# Antibody mutations against a Ramlibacter GreA/GreB family elongation factor

Target, a GreA/GreB family elongation factor from Ramlibacter (residues unprefixed): MDAVNLGERTLTELDFGRLSQLREVQTSFQFSTLLDRADVVEPLLAPCDVVTMYAQVDLEDVATGRRHRFVLCYPGQTEPREGYISVLSPVGMALIGLRVGAVAQWHSPSGQPCKARVMAVSRIAQFSA

Starting antibody Fv (heavy chain H:, light chain L:, each numbered sequentially): VH: QVHLVQSGAEVKKPGASVKVSCKASGYDITDRLLHWVRQAPGQRLEWMGWIFAEAGKTRYSQKFQDRVTITRDTSASTAYMELSSLRSEDTAVYYCALFLQRRNEPIGSIWGQGTMVTVSS VL: DIVMTQSPDSLAVSLGERATINCKSSQNLFNSSNGRNGLAWYQQKPGQPPKLLFYWASTRASGVPDRFSGSGSGTDFTLTISSLQAEDVAVYYCHQYYNKPRTFGGGTKVEIK

Here is the predicted structure of the unmutated complex.
């Protein structure tokens, strides 16, 4: 299994605070490294192209060109039929804090490497939470 | 409402350190980025770093990261910026600031009153 | 680092005249997917800390008079005071938060002619 690139992510104050609390009860090397390396920004000054919690994210698979649409959520809020995926899932951790144009990388359950480009980010759902 | 009150002016010799405090009054701001910015006479504003006090997370400008340390005392609602190995070029007004503030208030920024640090032999 | 260049360095304007302050960034601050620019404007009066005027280039902060406007996109941004008032004497700074580190322009001093 290839190592996942955990380069610097951009998190809003609200997301960083909530994810830091989540780390206290659900920890992994990947998640802890993501938070330790993250940059943190004010929500209203953050570029609109950053993948935040509750953002709708449009992806394009690098290999196939297939398109997907997801909403990042906290554990316990997933709704597969509506595209709500957990931030702690392989896809969710690969997406959180990326900017439009970045390539997310993760491994499928079978161990296959997956790559998708962030094509768009919309909806600022964290203000309603 | 939130106010940021900084410690008073300081005069230092080259090679010394200075530690500027920034106390929040009103409600708790530990879940927000508190920035430190300085302005030398006649110069542009320079960002130095920030702290997210609740988690103790900091980020420093590459220019300052070898000499600046930002800390906090969450029980006192106070942050500190310490700059070491001072030189005359460090003579500036040092500010703490919240860049955006939304809670129950119109969107704006909140800045401390500034702390003049003079470095002279 | 993204270099922010303001012009002019100094501007003398008669009361009631239009003041125009330009800011140019060394890199594109515009995100074409969401239509936003990572740029803010600040006003700093003598002996006072900076005050936020605009964010997203053109979104007005609270308490900012209607005579101020922010415009521009990409690498070229403008702050305009449509009818200069005496209380507008200040130094004006642009500030980019598009990429790290956050950087400020060199400032434009506005004075009454």
């Amino acid at each position: 299994m290839d190592a996942v690139n955990l380069g610097e992510r951009t998190l809003t104050e609200l997301d960083f605070g909530r994810l830091s609390q989540l780390r206290e009860v659900q920890t992994s090397f990947q998640f802890s490294t993501l938070l330790d390396r993250a940059d943190v920004v004010e929500p209203l000054l953050a570029p609109c192209d950053v993948v935040t919690m509750y953002a709708q994210v449009d992806l394009e698979d690098v290999a196939t060109g297939r398109r997907h649409r997801f909403v990042l959520c906290y554990p316990g809020q997933t709704e597969p039929r509506e595209g709500y995926i957990s931030v702690l899932s392989p896809v969710g951790m690969a997406l959180i804090g990326l900017r439009v144009g970045a390539v997310a990388q993760w491994h499928s359950p079978s161990g296959q490497p997956c790559k998708a480009r962030v094509m768009a980010v919309s909806r600022i759902a964290q203000f309603s939470a | 409402q939130v106010h940021l009150v900084q410690s008073g002016a300081e005069v230092k010799k080259p090679g010394a350190s200075v530690k500027v405090s920034c106390k929040a009054s009103g409600y708790d701001i530990t879940d927000r980025l508190l920035h430190w910015v300085r302005q030398a006479p006649g110069q542009r504003l320079e960002w130095m770093g920030w702290i997210f006090a609740e988690a103790g997370k900091t980020r420093y400008s590459q220019k300052f990261q070898d000499r600046v340390t930002i800390t906090r005392d969450t029980s006192a609602s106070t942050a500190y910026m310490e700059l070491s190995s001072l030189r005359s070029e460090d003579t500036a007004v040092y500010y703490c600031a919240l860049f955006l503030q939304r809670r129950n208030e119109p969107i704006g920024s909140i800045w401390g009153q500034g702390t003049m640090v003079t470095v002279s032999s | 680092d993204i270099v922010m260049t303001q012009s002019p360095d100094s501007l003398a304007v008669s009361l009631g005249e239009r003041a125009t302050i330009n800011c140019k960034s060394s890199q594109n601050l515009f995100n074409s997917s969401n239509g936003r620019n990572g740029l803010a404007w600040y006003q700093q009066k003598p002996g006072q800390p900076p005050k936020l005027l605009f964010y997203w280039a053109s979104t007005r902060a609270s308490g900012v008079p209607d005579r101020f406007s922010g415009s521009g996109s990409g690498t070229d941004f403008t702050l305009t005071i449509s009818s200069l008032q005496a209380e507008d004497v200040a130094v004006y700074y642009c500030h980019q938060y598009y990429n790290k580190p956050r950087t400020f322009g060199g400032g434009t001093k506005v004075e009454i002619k």

None of these binders has been made or assayed; all structures and outcomes are computed predictions.

## Trial 1: H:Leu33Arg and H:Lys57Glu

Predicted binding after H:Leu33Arg and H:Lys57Glu deteriorates sharply against the starting design, which remains the current lead. In CDR-H1, H:Leu33 rests against Glu13, Val40, Val41 and Glu42, and its backbone hydrogen-bonds to Glu13. In CDR-H2, H:Lys57 lies against Phe16 and Val40 and hydrogen-bonds to the backbone of Leu35, Asp36 and Ala38. The variant cannot be placed reliably. Arginine may crowd its site, and glutamate cannot donate hydrogen bonds to backbone carbonyls, so either could be responsible.

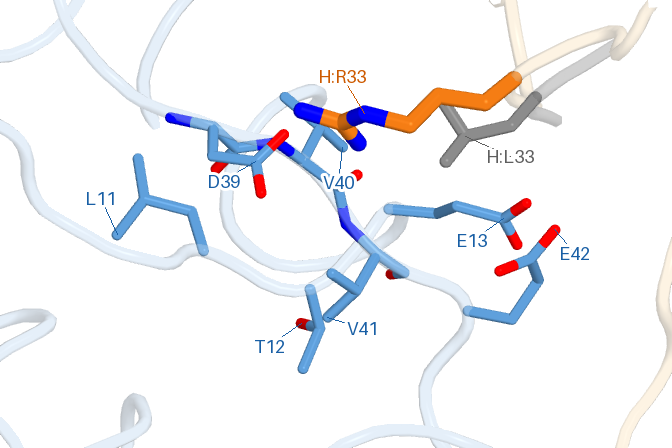
H:Leu33Arg, overlaid on the earlier pose, with the old side chain gray, the new one orange and target residues including Glu13 and Val40 blue. Here and below, any dashes link polar atoms that lie close in one sampled model; the text counts only contacts that most of the models share.

## Trial 2: H:Phe52Pro and H:Arg102Leu

The expected effect of H:Phe52Pro and H:Arg102Leu on affinity is strongly detrimental. H:Phe52 in CDR-H2 covers the helical residues Glu13, Phe16 and Gly17, while H:Arg102 in CDR-H3 contacts Leu44. No dependable bound structure emerges. Proline removes the aromatic surface and may distort the loop, although its effect is not isolated.

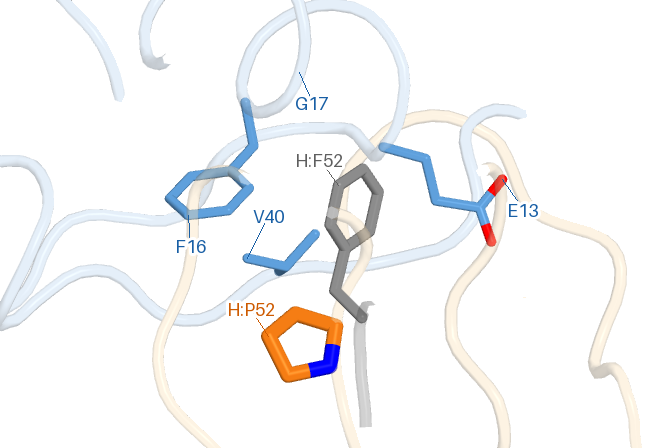
H:Phe52Pro, overlaid on the earlier pose beside Glu13, Phe16 and Gly17.

## Trial 3: H:Leu33Thr and L:Lys100His

In the variant with H:Leu33Thr and L:Lys100His, the modelled hold on the target is far weaker. L:Lys100 in CDR-L3 forms salt bridges with Glu8 and Asp39, which a mostly neutral histidine is unlikely to keep. Threonine offers Val40 and Val41 less nonpolar surface than leucine. Both explanations are inferences, since the variant's placement is uncertain.

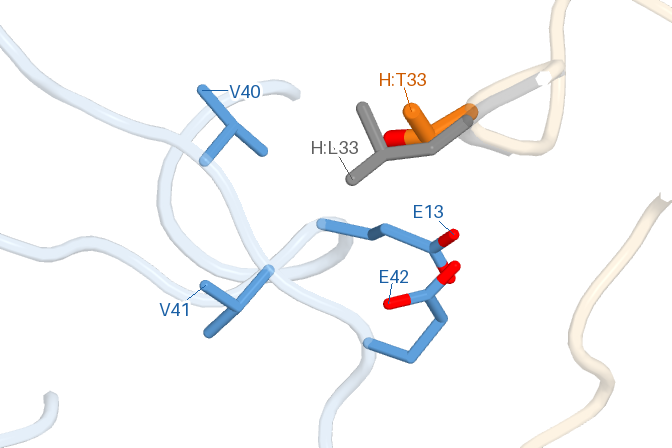
H:Leu33Thr, overlaid on the earlier pose beside Glu13, Val40 and Val41.

## Trial 4: H:Phe52Ile and H:Ala55Pro

The computed verdict on H:Phe52Ile and H:Ala55Pro, both in CDR-H2, is greatly worsened binding. Isoleucine keeps contact with Phe16 and reaches Val40, but leaves Glu13 and Gly17. Proline touches Phe16 as alanine does, and a new salt bridge from H:Arg32 to Glu13 fails to compensate. A flat ring may fit the helix at Gly17 better, or proline may strain the loop.

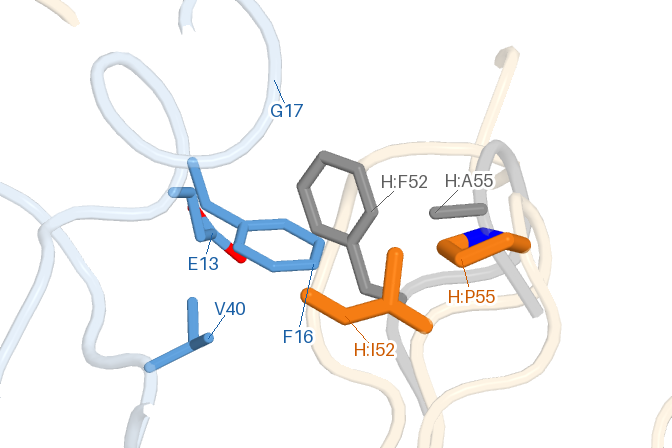
H:Phe52Ile and H:Ala55Pro with Glu13, Phe16, Gly17 and Val40.

## Trial 5: H:Leu33Ile and L:Tyr98Arg

The variant assessed here carries H:Leu33Ile and L:Tyr98Arg, and its predicted binding is far weaker than the current lead's. L:Tyr98 in CDR-L3 has no lasting target contact, and the variant yields no trustworthy complex. Isoleucine's branching near the backbone may fit poorly against Val40 and Val41, or losing the tyrosine may unsettle CDR-L3.

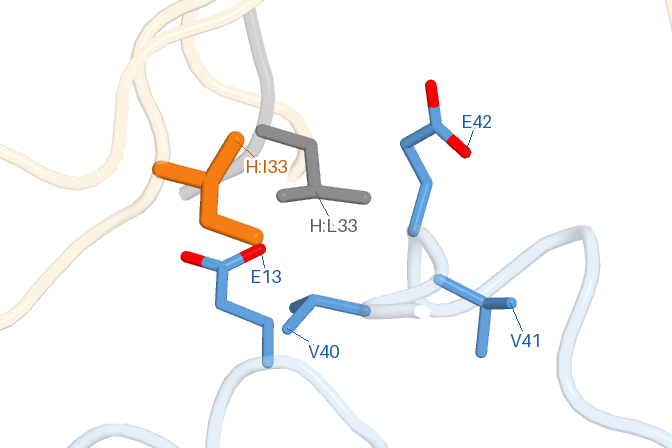
H:Leu33Ile with Glu13, Val40, Val41 and Glu42.

## Trial 6: H:Leu33Asn and H:Ile107Met

Modelled binding after H:Leu33Asn and H:Ile107Met deteriorates. Asparagine retains the backbone bond to Glu13, touches Val40 and hydrogen-bonds to its backbone, but gives up Val41 and Glu42. In CDR-H3, methionine loses isoleucine's glancing contact with Leu44. H:Phe52 gains Val40 and H:Lys57 settles against Ala38, yet the lost packing seems to outweigh these additions.

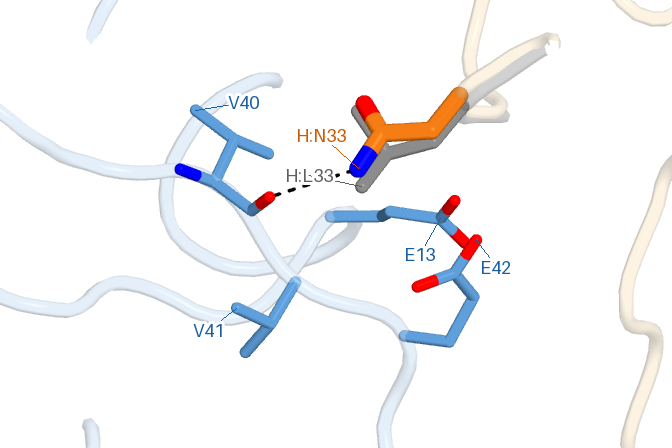
H:Leu33Asn with Glu13, Val40, Val41 and Glu42.

## Trial 7: L:Asn31Asp

The expected effect of L:Asn31Asp on affinity is beneficial, and the variant becomes the current lead. This CDR-L1 residue grazes Asp49 as asparagine, and Pro47 and Arg99 as aspartate; elsewhere, H:Leu33 loses contact with Glu42. Such faint contacts explain little, but attraction between the new carboxylate and the positive Arg99 is plausible.

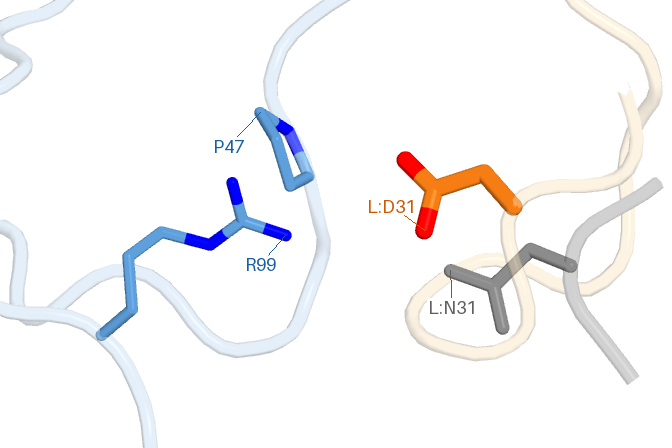
L:Asn31Asp near Pro47 and Arg99, with the old binder overlaid on the new pose.

## Trial 8: H:Lys57Ile

In the H:Lys57Ile variant, the predicted hold on the target is far weaker, and no reliable binding mode is found. Isoleucine could offer nonpolar surface to Phe16 and Val40, but has no amine for the backbone of Leu35, Asp36 and Ala38. This single mutation shows that the lysine matters, probably because it caps exposed carbonyls at the end of a helix.

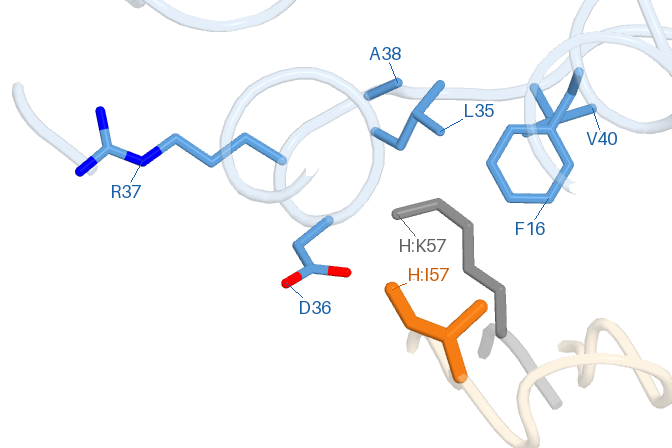
H:Lys57Ile, overlaid on the earlier pose beside Phe16, Leu35, Asp36, Ala38 and Val40.

## Trial 9: H:Asp31Gly and L:Asn34Arg

The computed verdict on H:Asp31Gly and L:Asn34Arg is worsened binding. In CDR-H1, aspartate and glycine alike only brush Glu13. In CDR-L1, arginine trades asparagine's contact with Cys48 for hydrogen bonds to the backbone of Pro43 and Leu44. H:Pro106 gains Leu44 and L:Arg102 gains Leu45, while L:Ser33 loses Asp49. These contacts do not clearly explain the decline; glycine may loosen CDR-H1.

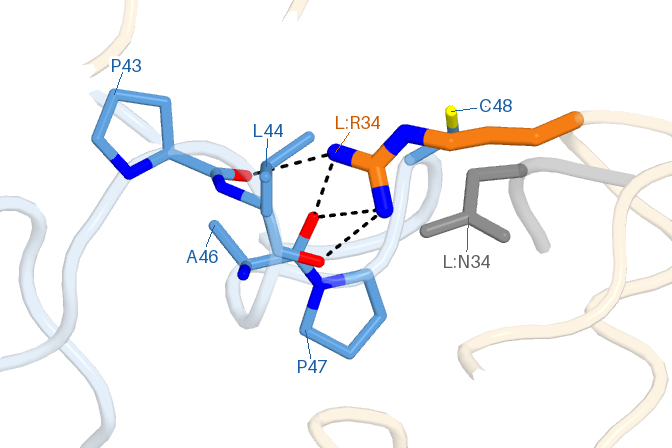
L:Asn34Arg with Pro43, Leu44 and Cys48.

## Trial 10: H:Leu33Tyr and H:Glu54Tyr

Here the variant carries H:Leu33Tyr and H:Glu54Tyr, and its modelled binding is much weaker than the current lead's. H:Glu54 in CDR-H2 only skims Gly17 and Gln21, whereas H:Leu33 sits among Glu13, Val40 and Val41, where a ring may not fit. With the variant's position unresolved, neither tyrosine can be singled out.

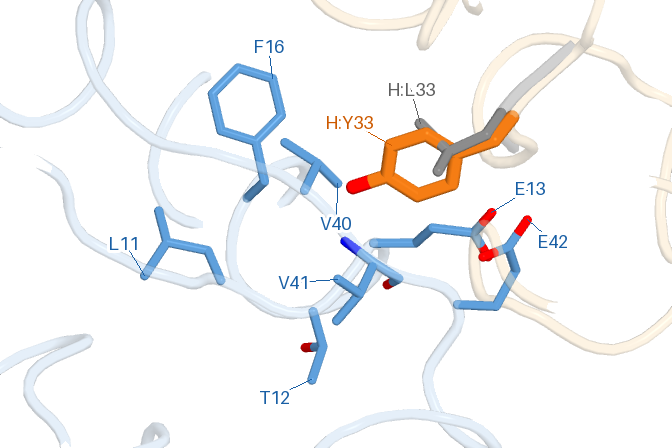
H:Leu33Tyr, overlaid on the earlier pose beside Glu13, Phe16, Val40 and Val41.

## Trial 11: H:Leu33Phe and L:Lys100Arg

Predicted binding after H:Leu33Phe and L:Lys100Arg deteriorates severely, leaving no well-defined complex. Phenylalanine preserves hydrophobicity beside Val40 and Val41, and arginine preserves the charge facing Glu8 and Asp39. Both are larger than the residues they replace, suggesting that shape is limiting at one site or both.

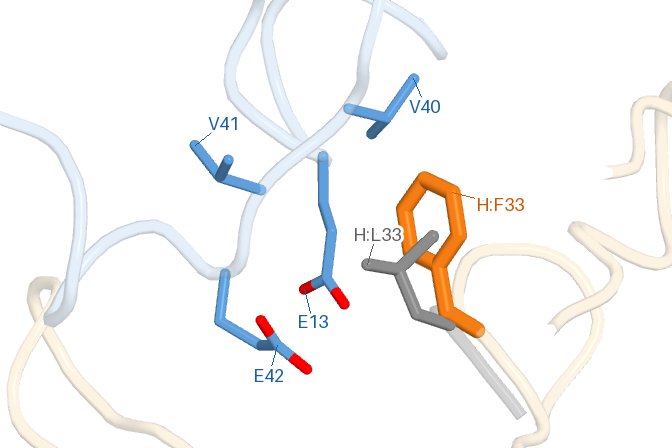
H:Leu33Phe, overlaid on the earlier pose beside Glu13, Val40 and Val41.

## Trial 12: H:Pro106Thr and L:Asn34Arg

The expected effect of H:Pro106Thr and L:Asn34Arg on affinity is beneficial, and both enter the current lead. In CDR-H3, neither proline nor threonine engages the target consistently. L:Arg34 this time keeps the Cys48 contact, lies against Leu45 and hydrogen-bonds to that residue's backbone. Its reach may help, but the same mutation accompanies a decline in trial 9, so the partner evidently matters: threonine may relax CDR-H3, or H:Asp31Gly may mask a benefit there.

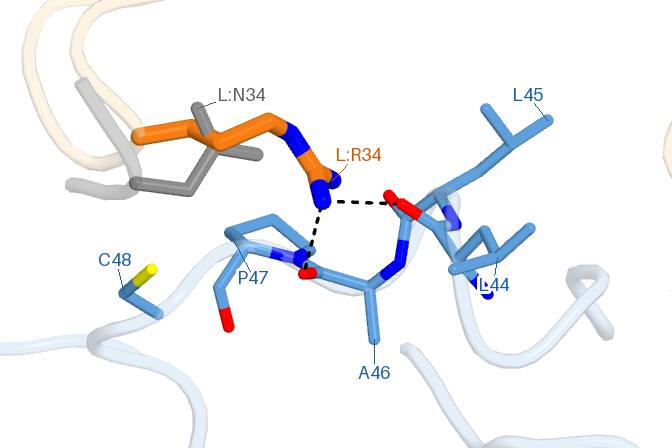
L:Asn34Arg with Leu45, Ala46 and Cys48.

## Trial 13: H:Leu100Ile and H:Asn104Ser

In the variant with H:Leu100Ile and H:Asn104Ser, the modelled hold on the target is stronger, and both CDR-H3 mutations are carried forward. Where leucine contacts Leu45, isoleucine also meets Glu42 and Leu44. Neither H:Asn104 nor its replacement makes persistent contact. L:Ser33 now touches Cys48 and bonds to its backbone, and L:Arg34 bonds to the Pro43 backbone, although L:Trp56 loses its packing against Leu44. Isoleucine plausibly fits this surface better, but serine may contribute through loop shape.

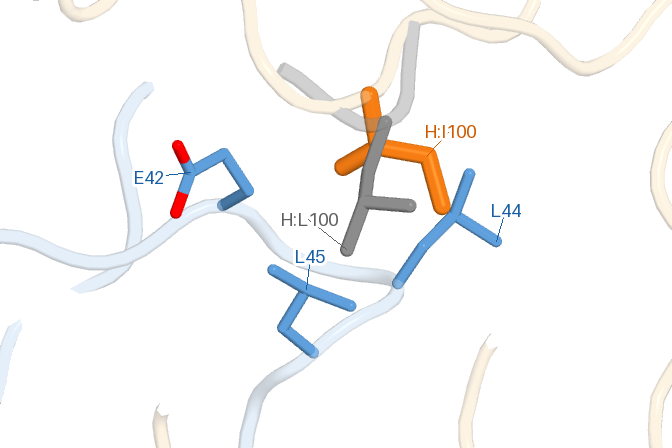
H:Leu100Ile with Glu42, Leu44 and Leu45.

## Trial 14: H:Ile107Leu and L:Arg102His

The computed verdict on H:Ile107Leu and L:Arg102His is worsened binding. Leucine preserves the contact H:Ile107 now makes with Leu44, but histidine in CDR-L3 forfeits arginine's salt bridge with Glu42, the likelier cause. H:Leu33 regains Glu42, L:Asp31 exchanges a salt bridge with Arg99 for a bond to the Cys48 backbone, and L:Ser33 and L:Arg34 lose their bonds to Cys48 and Pro43, respectively.

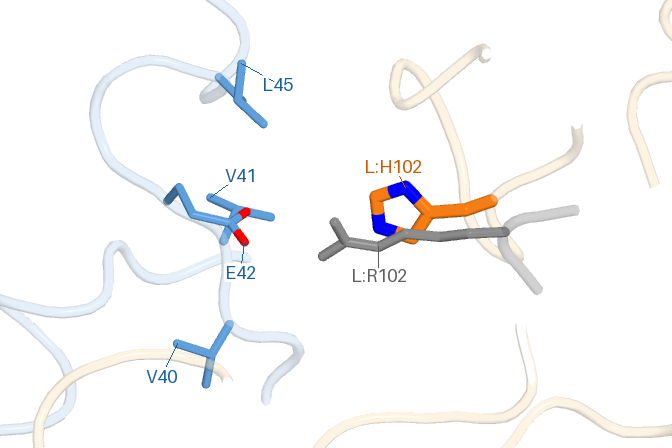
L:Arg102His with Val40, Glu42 and Leu45.

## Trial 15: H:Arg32Tyr and L:Arg34Gly

This variant combines H:Arg32Tyr and L:Arg34Gly, and its predicted binding is weaker than the current lead's. In CDR-H1, tyrosine rests against Glu13 as arginine does, though without the complementary charge. Glycine gives up the hydrogen bonds from L:Arg34 to the backbone of Pro43 and Ala46, and scarcely reaches Cys48. That is the more visible loss, but both mutations may contribute.

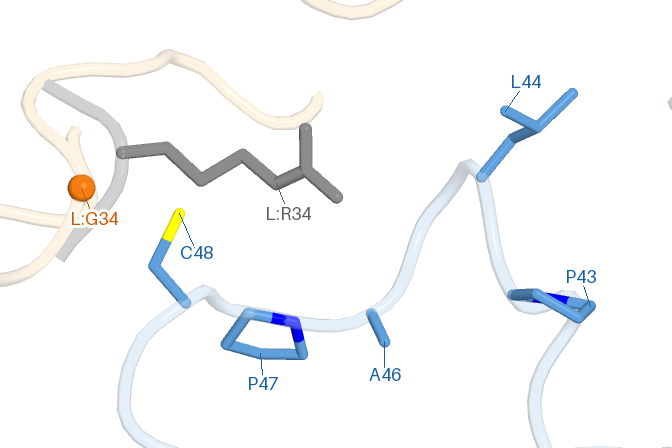
L:Arg34Gly with Pro43, Ala46 and Cys48.

## Trial 16: L:Lys100His

Modelled binding after L:Lys100His deteriorates. Lysine's salt bridges with Glu8 and Asp39 disappear, and histidine forms no stable contact in their place. H:Arg59 in CDR-H2 gains packing against Asp39 but loses its bonds to the backbone of Arg37 and Ala38, and L:Asp31 again trades Arg99 for the Cys48 backbone. Histidine is probably too short and too weakly charged for this acidic patch.

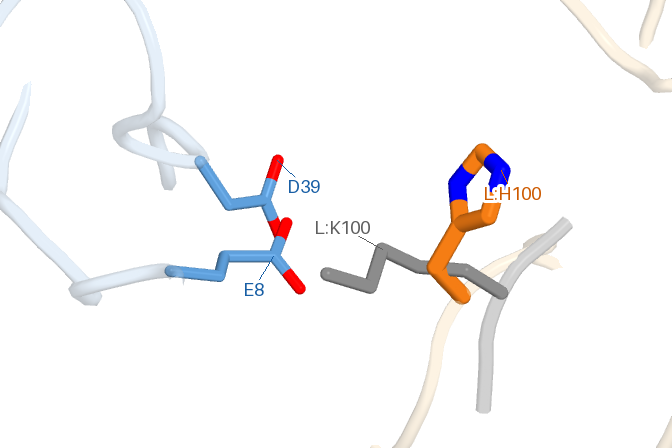
L:Lys100His with Glu8 and Asp39.

## Trial 17: H:Ile107Val

For H:Ile107Val, no appreciable effect on affinity is expected, and the current lead keeps isoleucine. Both side chains contact Leu44, so isoleucine's extra carbon appears to add little.

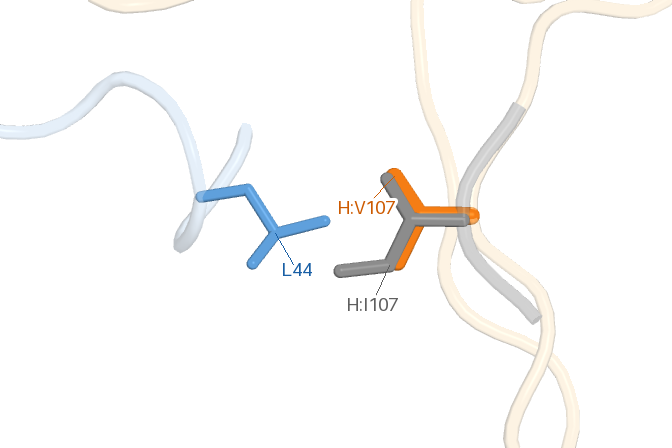
H:Ile107Val with Leu44.

## The design with L:Asn31Asp, L:Asn34Arg, H:Leu100Ile, H:Asn104Ser and H:Pro106Thr

The best design overall carries these five mutations. It is predicted to bind far better than the starting antibody, and its interface is modelled with confidence.

Final sequence: VH: QVHLVQSGAEVKKPGASVKVSCKASGYDITDRLLHWVRQAPGQRLEWMGWIFAEAGKTRYSQKFQDRVTITRDTSASTAYMELSSLRSEDTAVYYCALFIQRRSETIGSIWGQGTMVTVSS VL: DIVMTQSPDSLAVSLGERATINCKSSQNLFDSSRGRNGLAWYQQKPGQPPKLLFYWASTRASGVPDRFSGSGSGTDFTLTISSLQAEDVAVYYCHQYYNKPRTFGGGTKVEIK

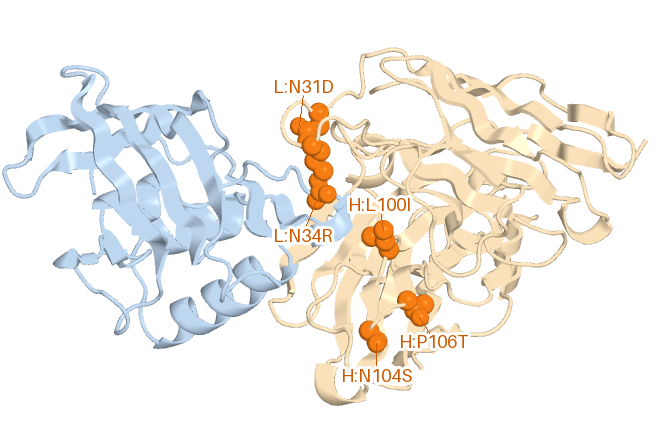
The whole final complex, with the target pale blue, the binder pale orange and side chains that differ from the start as orange spheres.

The predictions favor a closely fitted heavy-chain core, with H:Leu33 and H:Trp50 against Val40, the ring of H:Phe52 over Phe16 and Gly17, and H:Lys57 donating hydrogen bonds to the target backbone. They also favor long cationic side chains opposite the target's acids: H:Arg59 and L:Lys100 at Glu8 and Asp39, and L:Arg102 at Glu42, which H:His35 also engages. Of these, only the two lysines are tested by single mutations.

The predicted gains lie in CDR-L1 and CDR-H3. They favor an acidic L:Asp31 near Arg99 and, with the uncertainty of paired mutations, a long hydrogen-bond donor at L:Arg34 and a branched nonpolar H:Ile100 against Leu44 and Leu45. Valine serves about as well as H:Ile107.

The predictions disfavor removing the amine of H:Lys57 or placing histidine at the light-chain salt bridges. Every variant that replaces H:Leu33 or H:Phe52 also fares worse, always alongside another mutation, so keeping leucine and phenylalanine there is the best-supported choice.